Antibody Fv variants against phosphonoacetate hydrolase

Target, phosphonoacetate hydrolase (residues cited without a prefix): MEVKDSNGNLLNDGDSVTVIKDLKVRGSSGVIKRGTMVRNIRLTDFEGEVEGKVEKTMMVLKTEFLKKA

Starting Fv (heavy chain H: and light chain L:, each numbered sequentially): VH: EVQLVQSGAEVKKPGASVKVSCKASGYTFTDSPIHWVRQAPGQGLEWIGGIRLVLGKAKYRQKFQGRVTMTADTSTSTVYMELSSLRSEDTAVYYCARLPIDGDDDAYIRYLDVWGQGTLVTVSS VL: DVQVTQSPSSLSASVGDRVTITCRSSQSDDDIDDKKSLSWYLHKPGKAPQLLIYEVSNRESGVPDRFSGSGSGTDFTLTISSLQPEDFATYYCMQMERFIATFGQGTKVEIK

In silico complex, binder last:
């Protein structure tokens, strides 16, 4: 299973990504702003998403809205 | 209204298998993973595993690996948990619970918002 | 694996008391994060568990405002500001990491 960013670049554990649009977050009132850097991502068992820490909260992010930094 | 409705109580002998169903309604079934949690008499809540329905992939707590199988039937919006090689210590109330995700969400935080009513499984000779 | 330890395991309190339950999560061998998604649940015999608090401090819809959550790092707290008769139950914290859920062992709250 390969996990790829919005441009088709391969993502791996420990990579950094940037958010390419404001992201609507279920379970939070906040929005992740476009351009936010998410460091030290982790792959999950599921294609199309990664785990990353945003403002001290571990979140699951859809990779179609991420760009490898 | 989001609901998870589980199958009825089961009585099984040691060595048998049990298959518990969890029927979902009120949301887009394939978007949200379903997790299974049990509580044995006098014990706390114990996570068994969870299934992400889009890919049909499940993850299980190591102690259940090899004895548990989680499946889904999208045509009936139903998730199943089958536990084999039953022992007396498997006597418990088994719950399904939803990890809420909508297809329109771009990101999410993990928690279990809606729970089924529970299914008592009794394993005795 | 992540371990989650609750304290106390049980307590007795009177209606109107302030009750505090704590939850401590271990750091895993892979040292992924010192802040974790943590939620709190209420469980009464014969009923399904009920979500109270998610993301450490967010109250689920319909949950009375006497319930609040706080914490950071590895230490988290559920507070009931003024205990009511309907609050006798067992309370659990839960942390989910890498699709694996870990519950604390539970805290039984008994009304005197």

The structures and the effect of every mutation are computed predictions, not measurements.

1. Changing H:tyrosine 108 to asparagine is flagged as a predicted affinity loss against the starting design. In CDR-H3, H:Tyr108 hydrogen bonds to the target's Glu49, rests against Val60 and pairs with that residue's backbone. The variant cannot be placed reliably on the target. Asparagine is probably too short to serve both strand residues, and the start remains the working design.

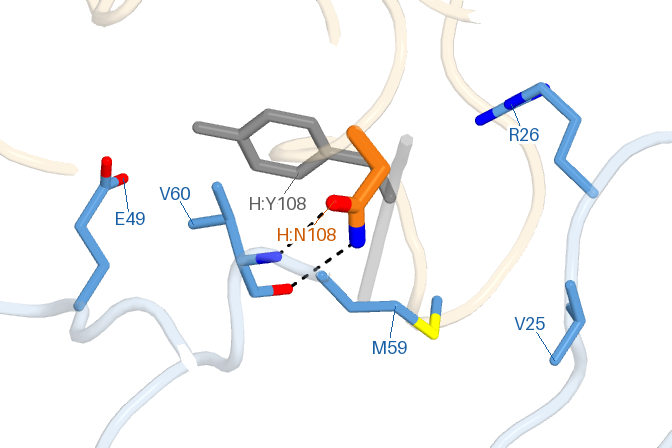
H:tyrosine 108 (gray) to asparagine (orange), with target residues in blue, including Arg26, Glu49 and Val60. The close-ups each come from a single predicted structure, whose polar contacts are dashed; a bond that most other predictions lack is treated as absent in the text.

2. In the H:tyrosine 108 to valine variant, predicted binding is weaker than in the working design. No dependable pose emerges. Valine is hydrophobic enough to suit Val60, but it lacks the ring's reach and has no hydroxyl for Glu49, which suggests that hydrophobicity alone is insufficient.

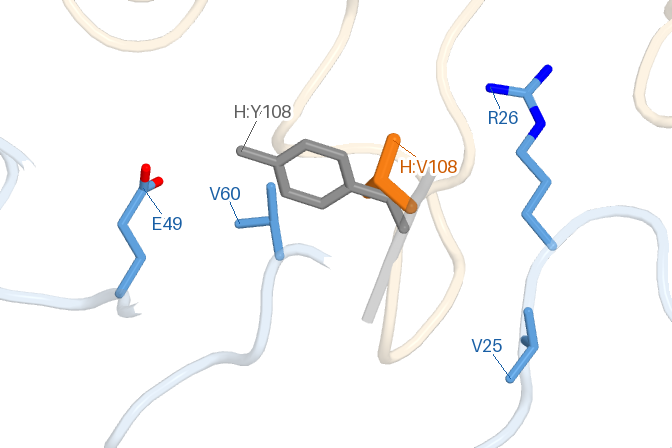
H:tyrosine 108 to valine, with target Val25, Arg26, Glu49 and Val60.

3. H:aspartate 102 to proline is modelled as unfavorable for binding. This CDR-H3 aspartate forms a salt bridge with Arg26. Proline removes the charge and restricts the loop's backbone. Either could matter, and the variant's placement is too uncertain to tell them apart.

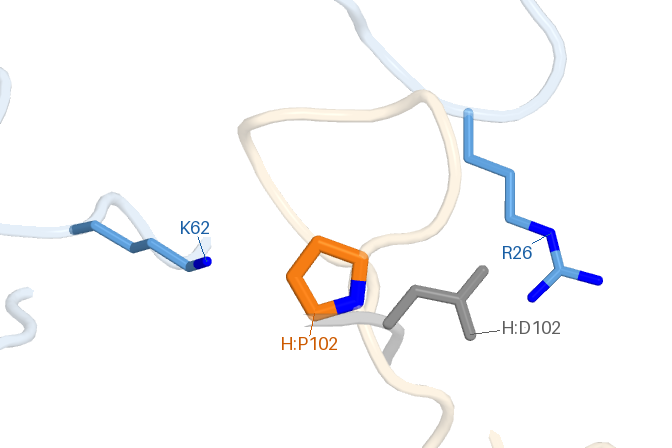
H:aspartate 102 to proline, with target Arg26 and Lys62.

4. H:aspartate 106 to isoleucine seems to diminish predicted affinity. Also in CDR-H3, H:Asp106 pairs with the charge of Lys21, lies against Leu23, Lys24 and Phe65, and hydrogen bonds to the backbones of Lys24 and Lys62. The variant has no clear binding mode, plausibly because isoleucine can make none of the side chain's polar bonds.

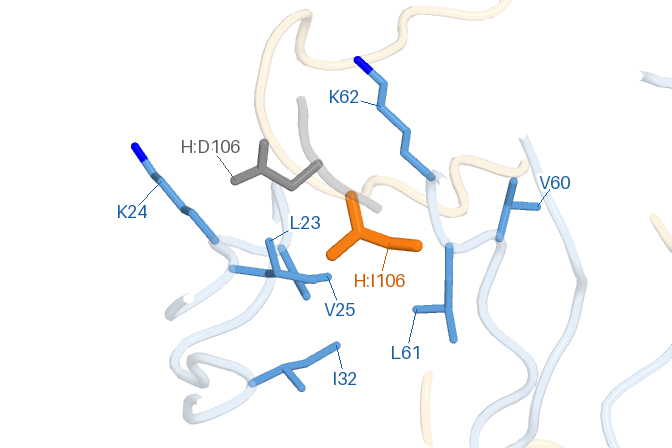
H:aspartate 106 to isoleucine, with target residues including Leu23, Lys24 and Lys62.

5. Modelling H:tyrosine 108 to glutamine suggests poorer binding to the target. Glutamine reaches farther than asparagine and could in principle donate a hydrogen bond to Glu49, yet the complex is again ill defined. The likely deficit is a broad ring to lay against Val60.

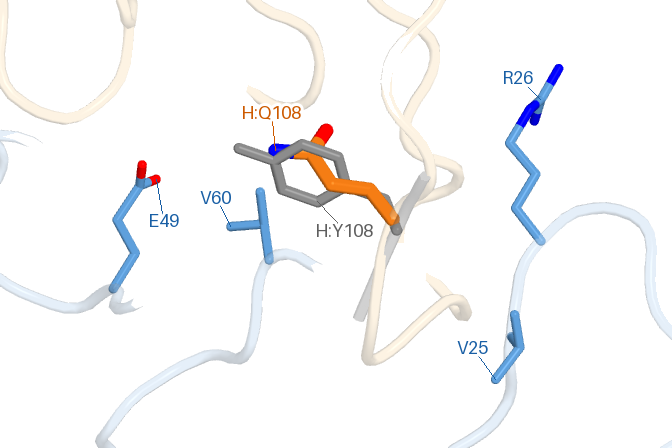
H:tyrosine 108 to glutamine, with target Val25, Arg26, Glu49 and Val60.

6. Changing H:arginine 52 to tyrosine is flagged as a predicted affinity gain. The CDR-H2 arginine touches Phe46 and forms a salt bridge with Glu49. Tyrosine keeps the Phe46 contact while both packing against Glu49 and hydrogen bonding to it. That fit apparently outweighs the lost charge pair and two losses elsewhere: the H:Asp102 bridge to Arg26 and the H:Asp106 backbone bond to Lys62. H:Tyr52 enters the working design.

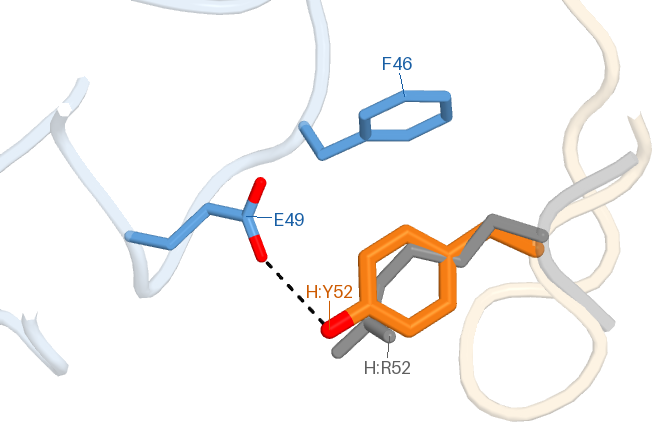
H:arginine 52 to tyrosine, with target Phe46 and Glu49.

7. With H:aspartate 102 to glutamine and H:aspartate 105 to alanine together, predicted binding is far weaker than in the working design. Going into this round, H:Asp102 only grazes Arg26, whereas H:Asp105 forms salt bridges with Lys24 and Arg26. Removing two acids beside this basic loop may be why no reliable pose appears, but the effect cannot be assigned to either mutation.

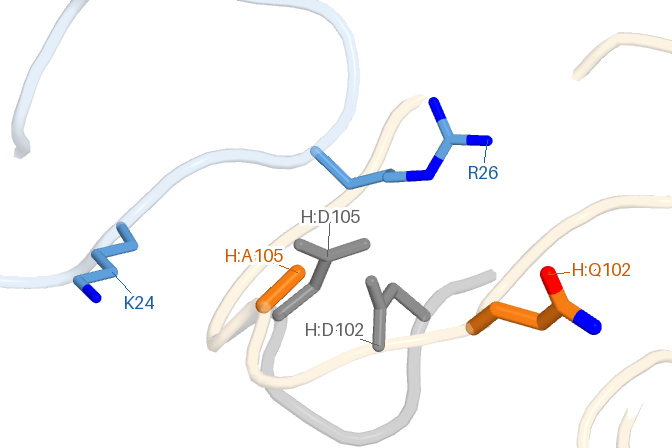
H:aspartate 102 to glutamine and H:aspartate 105 to alanine, with target Lys24 and Arg26.

8. H:tyrosine 108 to histidine is modelled as strongly unfavorable for binding. Histidine is both aromatic and polar, but the variant finds no convincing position on the target. Its smaller ring presumably cannot cover Val60 while reaching Glu49 as tyrosine does.

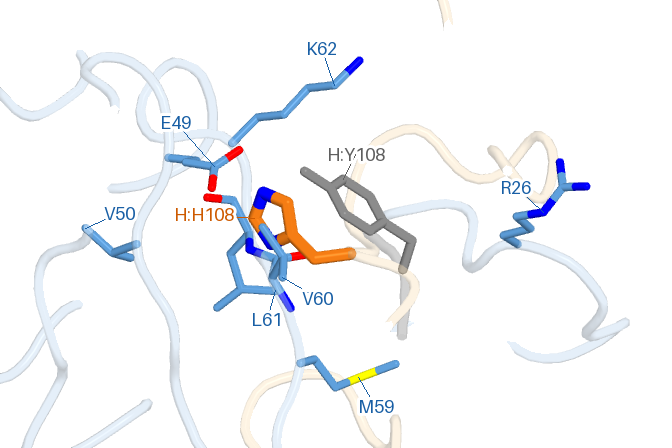
H:tyrosine 108 to histidine, laid onto the earlier design's pose, with target residues including Arg26, Glu49 and Val60.

9. H:tyrosine 52 to leucine seems to diminish predicted affinity sharply. The variant's contacts cannot be read with confidence. Leucine might still suit Phe46, but unlike tyrosine and arginine it offers Glu49 no polar partner, which suggests that this position must satisfy both target residues.

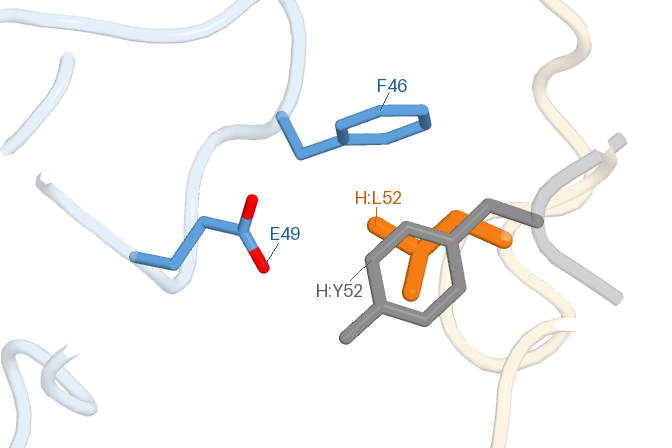
H:tyrosine 52 to leucine, with target Phe46 and Glu49.

10. Modelling L:isoleucine 32 to aspartate suggests better binding to the target. The CDR-L1 isoleucine makes no consistent contact, while aspartate forms a salt bridge with Lys53 on a target strand. The H:Asp102 bridge to Arg26 and the H:Asp106 backbone bond to Lys62 also return, so the benefit may extend beyond the new charge pair. L:Asp32 is carried forward.

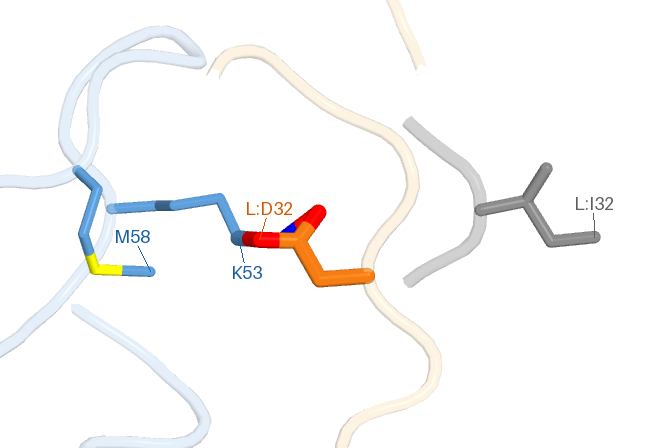
L:isoleucine 32 to aspartate, with the old binder laid onto the new pose beside target Lys53 and Met58.

11. Changing H:aspartate 106 to isoleucine, now alongside H:Tyr52 and L:Asp32, is flagged as a large predicted affinity loss. As in round 4, the pose is uncertain. The gains elsewhere apparently cannot replace a carboxylate that engages both Lys21 and the Lys24 backbone.

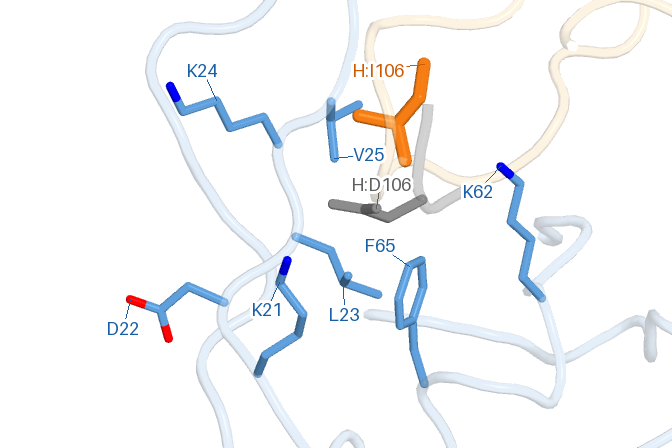
H:aspartate 106 to isoleucine, with target residues including Lys21, Leu23, Lys24 and Phe65.

12. In the L:serine 37 to phenylalanine variant, predicted binding is stronger than in the working design. The CDR-L1 serine hydrogen bonds to the Met58 backbone. Phenylalanine gives up that bond and spreads over Glu51, Met58, Met59 and Val60. Covering this largely nonpolar strand surface is probably worth more than the hydrogen bond. L:Phe37 is kept.

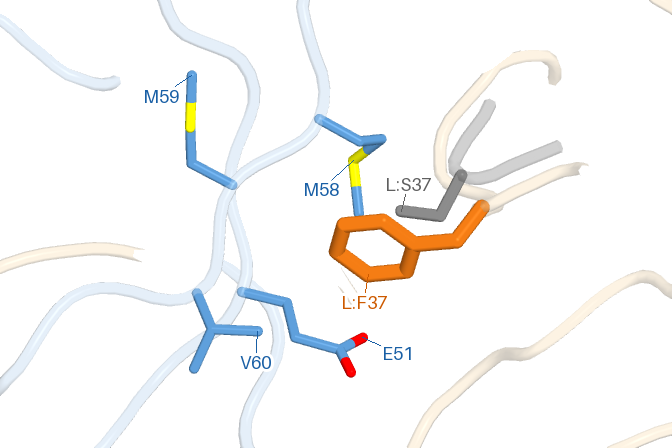
L:serine 37 to phenylalanine, with target Glu51, Met58, Met59 and Val60.

13. H:alanine 107 to tyrosine with H:tyrosine 108 to leucine is modelled as strongly unfavorable for binding. H:Tyr107 reaches Leu23, Val25, Ile32 and Met59, but loses alanine's backbone pairing with Lys24 and Arg26. H:Leu108 retains the Val60 contacts and drops the bond to Glu49. H:Asp105 also shifts its packing from Arg26 to Val25, and L:Asp34 stops resting against Lys53. The added bulk seems a poor trade for the hydrogen bonds, though neither mutation is tested alone.

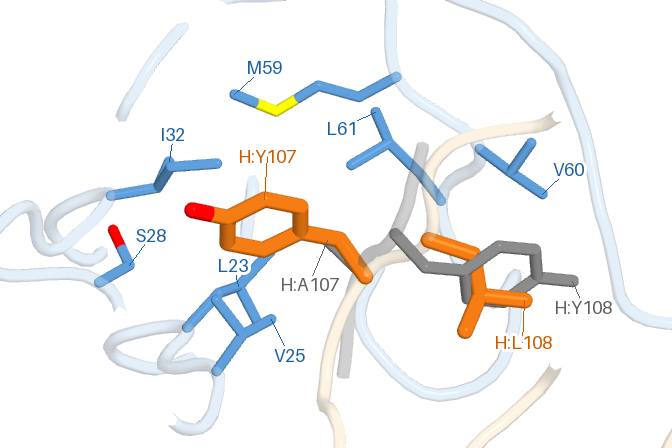
H:alanine 107 to tyrosine and H:tyrosine 108 to leucine, with target residues including Leu23, Val25, Ile32, Met59 and Val60.

14. H:leucine 55 to alanine with H:tyrosine 111 to aspartate seems to diminish predicted affinity. In CDR-H2, alanine loses leucine's contact with Phe46. In CDR-H3, H:Asp111 forms a salt bridge with Arg26, which the tyrosine only brushes. Arg26 also gains L:Tyr54 and L:Glu60 as partners and escapes the like charge of H:Arg98, but loses its bridge to H:Asp102, while H:Asp106 stops packing against Lys24. The losses may outweigh the gains, but these mixed contacts do not settle the cause.

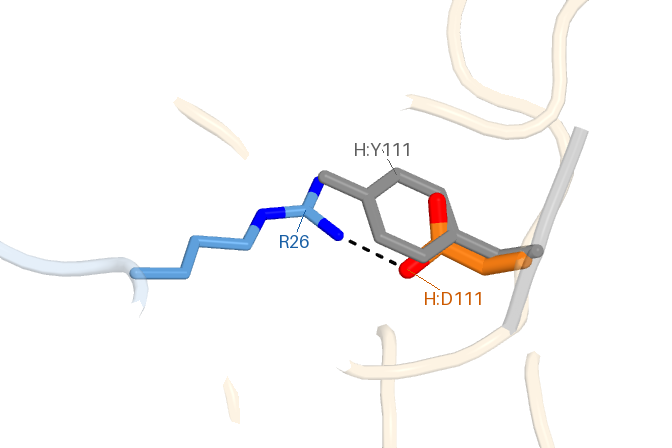
H:tyrosine 111 to aspartate, with target Arg26.

15. Modelling H:aspartate 102 to glutamate suggests essentially unchanged binding. Glutamate preserves the salt bridge with Arg26 and adds some packing against it, to no evident benefit. Either acid appears to fit, and the working design keeps aspartate.

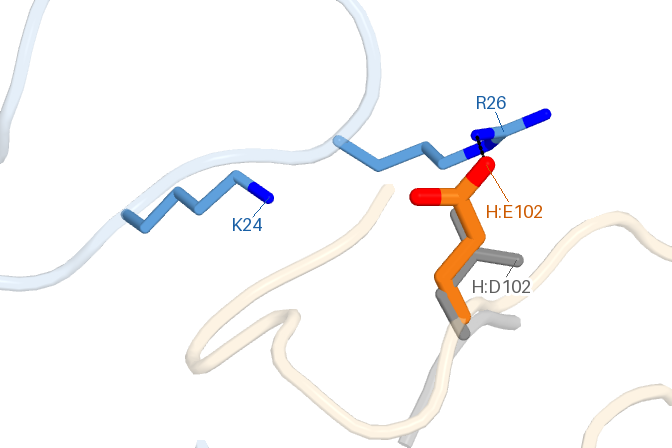
H:aspartate 102 to glutamate, with target Lys24 and Arg26.

16. Changing H:leucine 55 to tyrosine and H:arginine 110 to tyrosine is flagged as a predicted affinity gain. H:Tyr55 extends leucine's contact with Phe46 along Glu47, Gly48 and Glu49. In CDR-H3, H:Tyr110 stays against Val60 and trades arginine's salt bridges with Glu49 and Glu51 for packing and a hydrogen bond with Glu51. H:Tyr52 regains packing against Glu49, and H:Lys57 adds a bridge to Glu47 and a bond to the Asp45 backbone. Broader coverage may explain the gain, which belongs to the pair jointly. Both are kept.

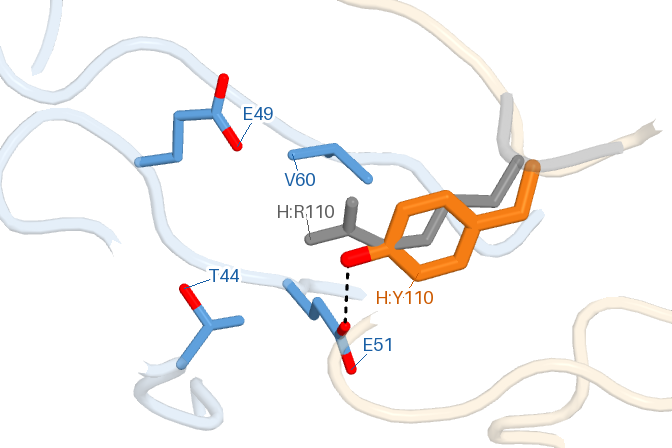
H:arginine 110 to tyrosine, with target Thr44, Glu49, Glu51 and Val60.

The best design of the series combines H:Tyr52, H:Tyr55, H:Tyr110, L:Asp32 and L:Phe37. It is predicted to bind far better than the start, with a confidently modelled interface.

Final Fv: VH: EVQLVQSGAEVKKPGASVKVSCKASGYTFTDSPIHWVRQAPGQGLEWIGGIYLVYGKAKYRQKFQGRVTMTADTSTSTVYMELSSLRSEDTAVYYCARLPIDGDDDAYIYYLDVWGQGTLVTVSS VL: DVQVTQSPSSLSASVGDRVTITCRSSQSDDDDDDKKFLSWYLHKPGKAPQLLIYEVSNRESGVPDRFSGSGSGTDFTLTISSLQPEDFATYYCMQMERFIATFGQGTKVEIK

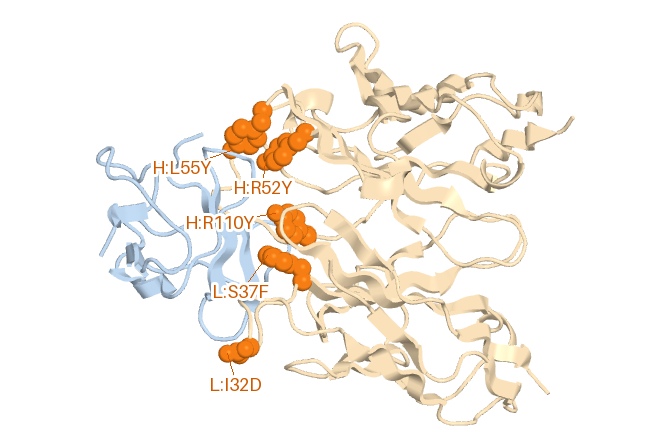
The whole final complex, with the target pale blue, the binder pale orange and side chains that differ from the start as orange spheres.

The predictions favor an acidic CDR-H3 against the target's basic loop from Lys21 to Arg26. That means aspartate at H:106 and either acid at H:102, with H:Asp104 meeting Lys24 and H:Asp105 lying against Arg26 in the final model. They also favor keeping the backbone pairing of the small H:Ala107, followed by H:Tyr108 to span Glu49 and Val60.

Around Phe46 and the target's strands, they favor aromatic side chains: tyrosine at H:52, tyrosines at H:55 and H:110 as a pair, and phenylalanine at L:37 over Met58 to Val60. Even beside Glu49 and Glu51, designs with a ring that packs and hydrogen bonds rank above those with arginine. Matching charges complete the interface, with H:Lys57 at Glu47, H:Lys59 at Asp45, L:Glu97 at Arg42 and CDR-L1 acids near Lys53. Aspartate is favored at L:32, although L:Asp34 is the one holding Lys53 in the final model.

The predictions disfavor smaller replacements for H:Tyr108, aliphatic residues at H:52 or H:106, and proline at H:102. On the evidence of paired mutations only, they also disfavor neutralizing H:102 and H:105, enlarging H:107 while shrinking H:108, and trimming H:55 while making H:111 acidic.